Design notes: a nanobody against a Gamma-glutamylcyclotransferase AIG2-like domain-containing protein

The target is the Gamma-glutamylcyclotransferase AIG2-like domain-containing protein from Deferribacter, possibly one domain of it.

Target sequence: MLIDKLFVYGLLKKGYPNYSLIEPYIITSIDAYTFGSLYMINDKHPAYIKSGNNKIEGTLYFISNTKIIFKILDYIEQGYKREVTTVYDKDNNEYLAWIYTYLGNLKDAKLLPEGKFTKKYL

Starting nanobody, the first reference, numbered sequentially along the chain: QVQLQESGGGLVQAGGSLRLSCAVSGSTSSIVLIGWYRQAPGKQREFVASILGNGELVYRDSVKGRFTISRDNAKNTVYLQMNSLKPEDTAVYYCNAGANHPVLARVLINYWGQGTQVTVSS

Predicted structure:
Amino acid sequence: MLIDKLFVYGLLKKGYPNYSLIEPYIITSIDAYTFGSLYMINDKHPAYIKSGNNKIEGTLYFISNTKIIFKILDYIEQGYKREVTTVYDKDNNEYLAWIYTYLGNLKDAKLLPEGKFTKKYL
Amino acid sequence: QVQLQESGGGLVQAGGSLRLSCAVSGSTSSIVLIGWYRQAPGKQREFVASILGNGELVYRDSVKGRFTISRDNAKNTVYLQMNSLKPEDTAVYYCNAGANHPVLARVLINYWGQGTQVTVSS
């Protein structure tokens, strides 16, 4: 099954520092959410963990040339695993999408209870 | 800072070859990927080829076997050897680099050259 959707919750969001890396591949985007837990690692970068029931806000990208961009992103997102999850739009329509799940330890991580990474953390 | 300067573009007949060069200067050790994109009039900029920091080469399917990306570290130059050129390869070719931000973890700074025109006549 080809999955041509990517849910982003951090630096790849539009208006965030790494957006330009993915922008040539974006067909369209919508606001979306998924469930789990969102942390800040060392006050520097966000980390999604699949366990938990917090609403995690982000962007669902519909992307082209998935083989190319995921090879690049998998290289860039060291310490993360790309896996499939269910995401929802504002009307609760379901989509299957890729997400980068953090693989490191949470020893010094701080939970983001609102489930939302914003520019204030930059 | 990183600066990118393309050269080697021009007019060539179908079936011909060109070698594009991207001279890289500035904080070159911060670069974690470098490559080529192209844009034809009225079209979205599209990926051509890249060298990842681990040495892996990535190509757009339509150029595999015809184009070769390479790097000369002594000259700080990235090359795109383009063989068996077709009219559909006509575009402005841009060198692109992603570099580690000197302070912010996991932030990449995206750099673009000014572009070099490649025109393939039938």
């Amino acid at each position: 099954m080809l999955i041509d959707k990517l849910f982003v919750y951090g630096l790849l969001k539009k208006g965030y520092p790494n957006y330009s890396l993915i922008e040539p591949y974006i067909i369209t985007s919508i606001d979306a959410y998924t469930f789990g837990s969102l942390y800040m690692i060392n006050d520097k970068h966000p980390a999604y963990i699949k366990s938990g029931n917090n609403k995690i806000e982000g962007t669902l990208y519909f992307i082209s040339n998935t083989k190319i961009i995921f090879k690049i992103l998998d290289y860039i997102e060291q310490g993360y695993k790309r896996e499939v999850t269910t995401v929802y739009d504002k009307d609760n329509n379901e989509y299957l999408a890729w997400i980068y799940t953090y693989l490191g330890n949470l020893k010094d991580a701080k939970l983001l209870p609102e489930g939302k990474f914003t520019k204030k953390y930059l | 800072q990183v600066q990118l300067q393309e050269s080697g573009g021009g007019l060539v007949q179908a079936g011909g070859s060109l070698r594009l060069s991207c001279a890289v200067s500035g904080s070159t050790s911060s670069i974690v990927l470098i490559g080529w994109y192209r844009q034809a009039p009225g079209k979205q900029r599209e990926f051509v080829a890249s060298i990842l920091g681990n040495g892996e080469l990535v190509y757009r399917d339509s150029v595999k076997g015809r184009f070769t990306i390479s790097r000369d570290n002594a000259k700080n130059t990235v090359y795109l050897q383009m063989n068996s050129l077709k009219p559909e390869d006509t575009a402005v070719y841009y060198c692109n680099a992603g570099a580690n931000h000197p302070v912010l973890a996991r932030v990449l700074i995206n750099y673009w050259g000014q572009g070099t025109q490649v025109t393939v006549s039938s």

Structures and outcomes alike were computed; nothing here was measured in the laboratory.

1. The first mutant carried one change in CDR2, E56->G. It is predicted to be tolerated, with essentially no difference from the reference, which stayed as it was. In the reference, binder E56 lay against target K71 and formed a salt bridge with it. G56 has no side chain and made no lasting contact, although the backbone of neighboring L57 gained an H-bond to K71. The inference is that this salt bridge, probably exposed to water, contributed little to the predicted binding.

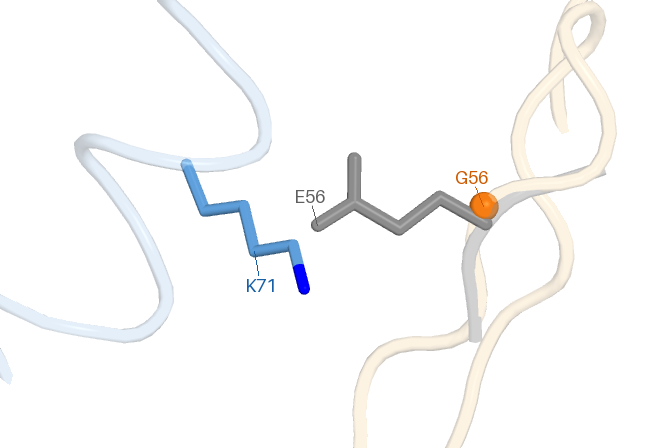
Close-up of E56->G, with the old side chain in gray, the new one in orange and target residue K71 in blue. In every panel, a dashed line is a polar contact in that particular model; a bond that most other predictions lack is treated as absent in the text.

2. The next mutant combined V32->L in CDR1 with G53->Q and N54->S in CDR2. It came out behind in the prediction, and the reference was kept. L32 settled against target I76, where V32 had made only light contact with Y75 and I76. S54 still touched Y75 and added a backbone H-bond to it, but Q53 lost the backbone H-bond that G53 had made to the same tyrosine. The long, polar Q53 may have suited this spot poorly, though the three changes were not separated.

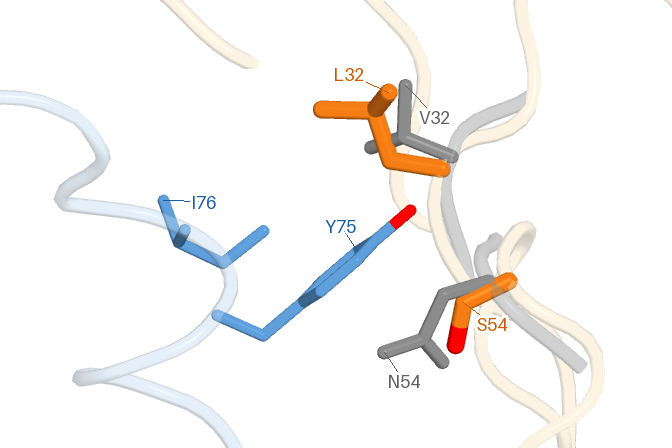
Close-up of V32->L and N54->S beside target residues Y75 and I76.

3. This mutant joined L52->E and E56->Q in CDR2 to R106->L in CDR3. The predicted effect is strongly negative, so the reference did not change. In the reference, L52 packed on target Y75, E56 paired with K71, and R106 lay against H45 and Y80 while its side chain H-bonded to the backbone of Q78. The model could not place the mutant reliably, so there are no new contacts to compare. One plausible reason is that L52->E put a negative charge where an apolar side chain had been, but the blame cannot be divided.

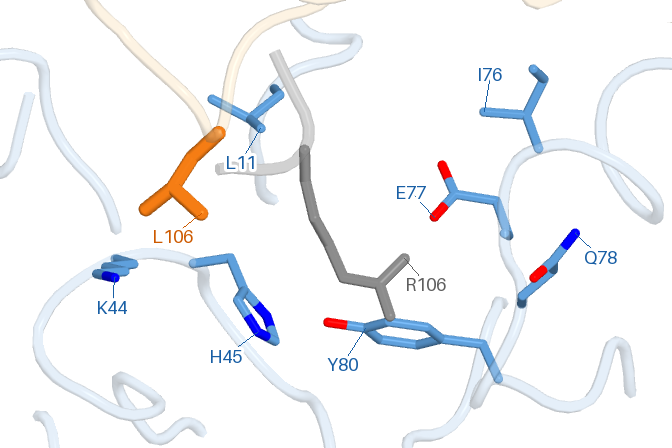
Close-up of R106->L, laid onto the earlier design's pose, with target residues L11, K44, H45, I76, E77, Q78 and Y80.

4. A single CDR1 change followed, L33->K. It is predicted to be highly damaging, and the reference remained in place. L33 had lightly touched target L21, I72 and I76. K33 packed on L21, and the framework residue Y37 lost its H-bond to target Y25. Lysine's charge probably fits badly among these apolar side chains, and one closer contact did not make up for it.

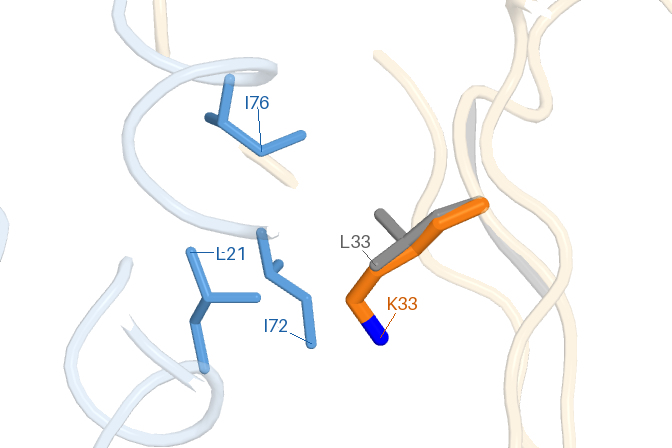
Close-up of L33->K with target residues L21, I72 and I76.

5. Here E56->T in CDR2 was paired with N110->E in CDR3. The mutant is predicted to be advantageous, and both changes passed into the new reference. T56 made no lasting contact, so the salt bridge to target K71 was lost. E110 kept the H-bond to S20 but not the closer packing of N110. Elsewhere, L52 gained contact with I72 and F47 lost contact with Y25. These contacts do not clearly explain the gain, and the pair was not tested apart.

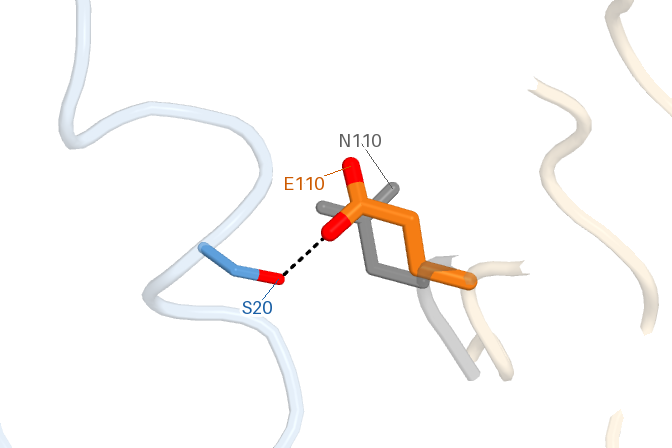
Close-up of N110->E beside target residue S20.

6. On this updated reference, G53->S was made alone in CDR2. By the model, the mutant is about as likely to bind as before, and the reference was not replaced. G53 had used its backbone to H-bond to target Y75; S53 H-bonded to the same residue through its side chain. L33 gained contact with I72, while L52 lost its own, and D61 gave up a salt bridge with K67. A small polar side chain seems able to stand in for the glycine here.

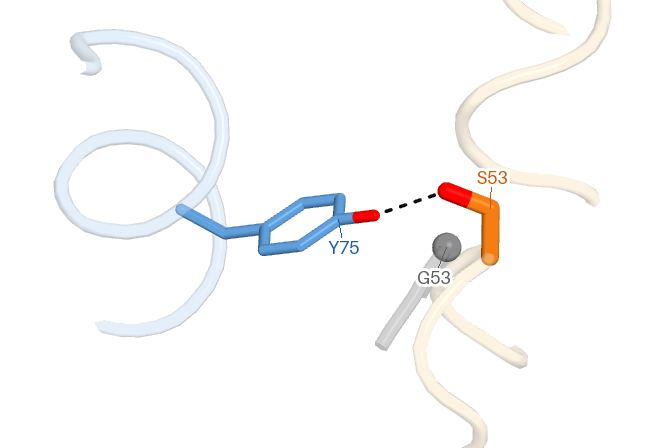
Close-up of G53->S beside target residue Y75.

7. The same position was then given a bulkier, apolar residue, G53->I. The modelled interaction gets much weaker, and the reference held. I53 packed on target Y75, but the backbone H-bond from G53 was gone, as was the contact between L52 and I72. Isoleucine's side chain cannot H-bond, which may be why touching Y75 was not enough.

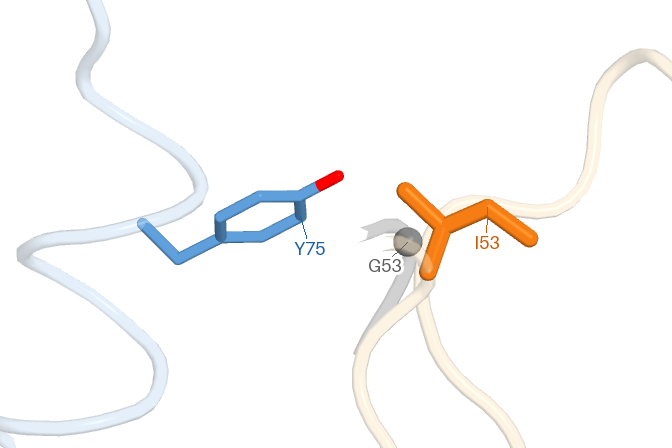
Close-up of G53->I beside target residue Y75.

8. This mutant brought back G53->S together with V58->I in CDR2 and H101->D in CDR3. It comes out ahead in the prediction, and all three changes joined the reference. S53 again H-bonded to target Y75. I58 kept the contacts of V58 with I68 and K71, while position 101 touched nothing steadily before or after. Since G53->S alone had made no real difference, the gain probably involves V58->I, H101->D or the combination. The larger apolar side chain of I58 may fill its place beside I68 better, but no mutant isolated it.

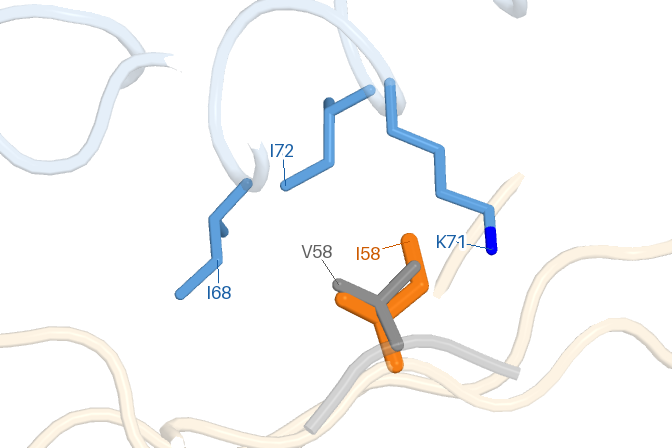
Close-up of V58->I with target residues I68, K71 and I72.

9. Three changes came together next: N54->Y in CDR2, with R106->T and L108->T in CDR3. The mutant is far less likely to bind, by the model, and the reference stood. N54 had packed on target Y75 and H-bonded to it through its backbone. R106 had rested on H45 and Y80 and formed a salt bridge with E77, while L108 lightly touched L11, P17 and N18. No dependable placement emerged for the mutant. Threonine cannot replace arginine's charge, a likely part of the problem, but the three effects remain tangled.

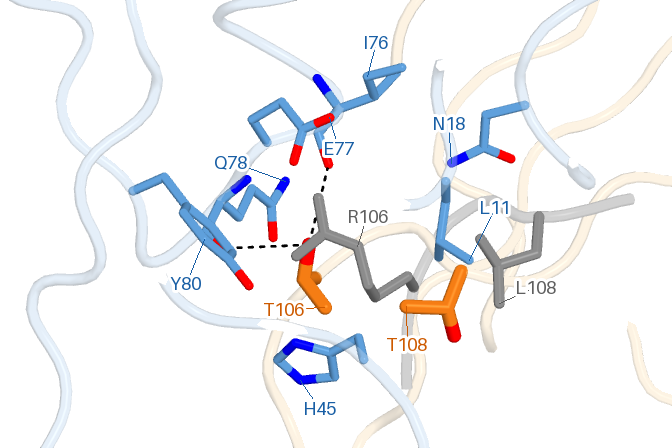
Close-up of R106->T and L108->T with target residues L11, N18, H45, I76, E77, Q78 and Y80.

10. L52->E returned, now with Y59->F in CDR2 and P102->G in CDR3. The mutant is predicted to be severely damaging, so the reference was retained. L52 had packed on target Y75, whereas Y59 and P102 made only slight contact with I68 and K44. Once more the binding arrangement could not be modelled with confidence. Losing the apolar side chain at 52 is the likeliest cause, given how little the other two had touched, but this is not proven.

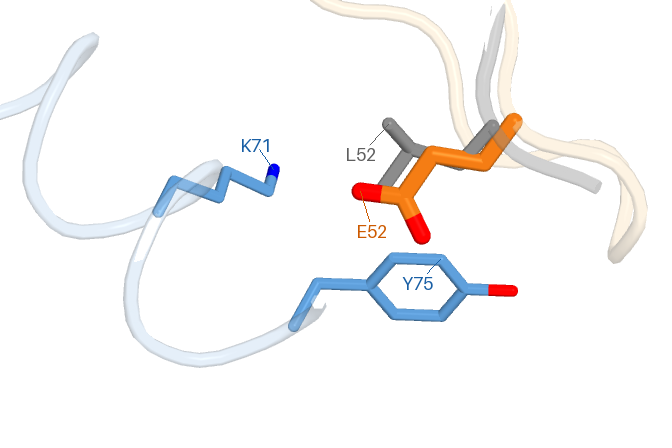
Close-up of L52->E, laid onto the earlier design's pose, with target residues K71 and Y75.

11. This mutant reversed two earlier changes, with S53->G in CDR2 and E110->N in CDR3, and added V103->R in CDR3. It fell behind in the prediction, leaving the reference intact. N110 actually gained an H-bond to the backbone of target S20 and kept the other contacts of E110 there. G53 H-bonded to Y75 through its backbone, but N54 lost its backbone H-bond to that residue. R103 lost the light touch V103 had made on K44, perhaps because both side chains are positively charged.

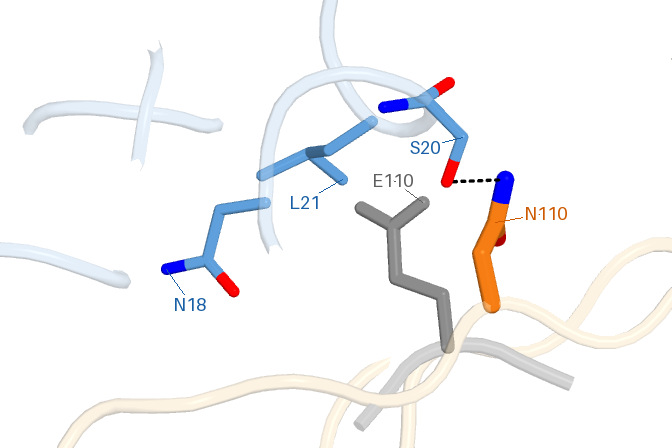
Close-up of E110->N with target residues N18, S20 and L21.

12. One CDR3 change was made here, G98->Y. The predicted effect is positive, and Y98 entered the reference. G98 had made no lasting contact. The side chain of Y98 H-bonded to the backbone of target S20 and packed on S20 and L21. L108 also gained contact with N18, while Q44 lost H-bonds to the backbone of E23 and P24. A large aromatic side chain with a polar end probably used surface that glycine could not reach, and here the change stood alone.

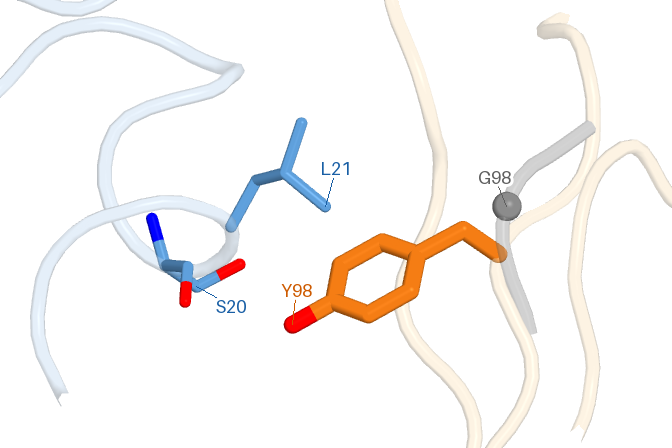
Close-up of G98->Y with target residues S20 and L21.

13. L52->Y in CDR2 was combined with L108->V in CDR3. The modelled interaction gets far weaker, and the reference was unchanged. Y52 still packed on target Y75 and its side chain added H-bonds to the backbone of K71 and I72. V108 kept its backbone H-bond to N18 but gave up packing on N18 and I76 for contact with L21. I58 also lost I68. Valine's shorter side chain may account for part of the loss, but the added H-bonds clearly did not rescue the pair.

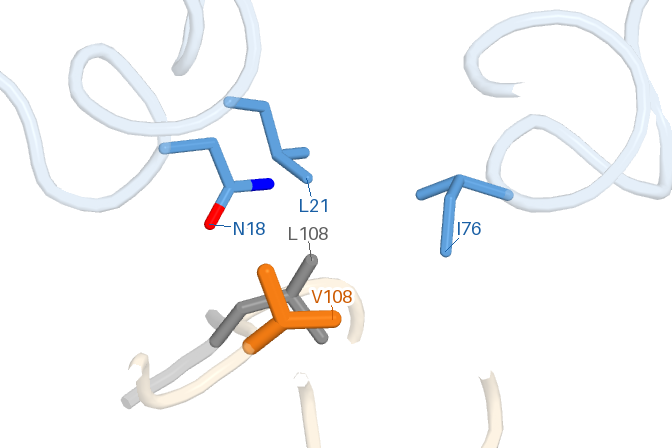
Close-up of L108->V with target residues N18, L21 and I76.

14. Position 52 was next changed alone, L52->K. The mutant is predicted to be very damaging, and the reference persisted. K52 remained against target Y75, and its side chain H-bonded to the backbone of K71. Still, V32 lost its contact with I76. A likely reason is that lysine brought a positive charge close to the target's own K71, replacing a purely apolar side chain.

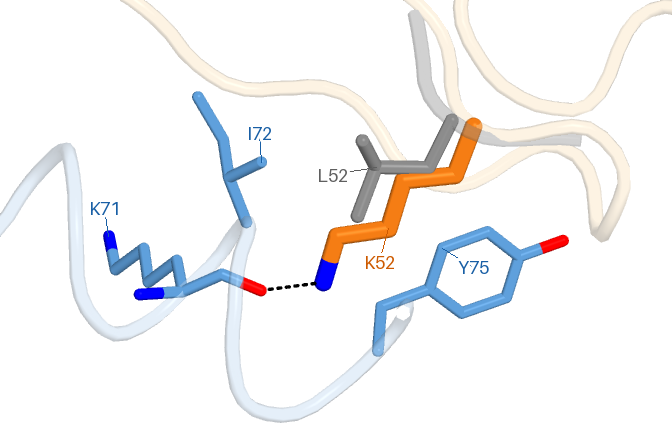
Close-up of L52->K with target residues K71, I72 and Y75.

15. L52->Y was tried again, this time with A105->L in CDR3. The mutant came out far behind in the prediction, and the reference was kept. Y52 again H-bonded to the backbone of target K71 and I72 and packed on I72 and Y75. L105 reached H45 as well as K44. In exchange, L33 lost I72, I58 lost I68, and N54 lost its backbone H-bond to Y75. The two larger side chains may have disturbed their neighbors, though their effects cannot be separated.

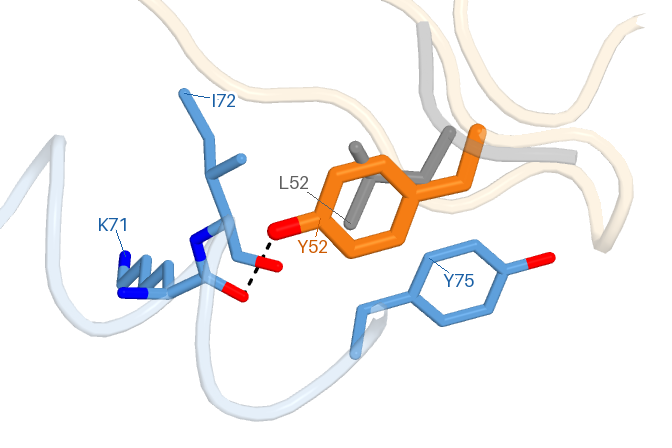
Close-up of L52->Y with target residues K71, I72 and Y75.

The best design overall was therefore the reference set by G98->Y, which also carries G53->S, E56->T, V58->I, H101->D and N110->E. It is predicted to be far better than the starting nanobody, with a confidently modelled interface, but whether it really binds is unknown.

Final design: QVQLQESGGGLVQAGGSLRLSCAVSGSTSSIVLIGWYRQAPGKQREFVASILSNGTLIYRDSVKGRFTISRDNAKNTVYLQMNSLKPEDTAVYYCNAYANDPVLARVLIEYWGQGTQVTVSS

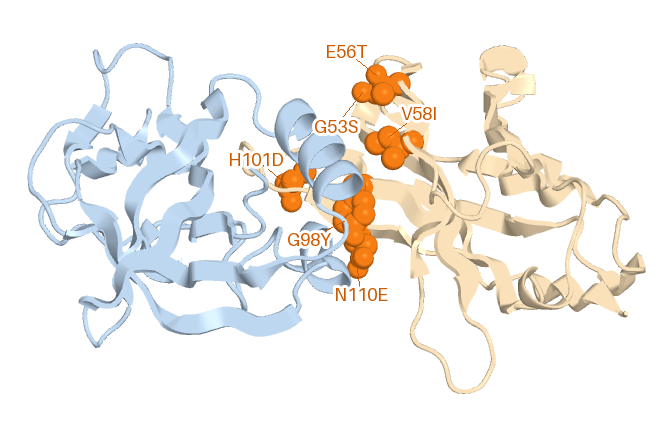
The whole final complex, with the target in pale blue, the binder in pale orange and the side chains that differ from the start as orange spheres.

What this target wants from a binder

The predictions favor an apolar center facing target I68, I72, Y75 and I76. Binder position 52 should stay leucine: lysine failed there alone, and glutamate and tyrosine failed in every combination tried. Position 33 also favors leucine over lysine, and isoleucine at 58 appeared in a favorable trio. Position 53, beside Y75, accepts glycine or serine but not bulky isoleucine.

Around this center, CDR3 supplies more varied chemistry. Tyrosine at 98 has the clearest support, reaching S20 and L21. Arginine at 106 suits the polar patch of H45, E77, Q78 and Y80, and leucine at 108 suits N18 and I76; replacements at both appeared only in losing combinations, so their separate worth is less certain. Glutamate at 110 is favored more tentatively, because it was never tested alone.

What to avoid is charge in the apolar center, bulk at 53, and trust in contact counts alone. The salt bridge from E56 to K71 proved dispensable, and new H-bonds from position 52 never compensated for losing its leucine.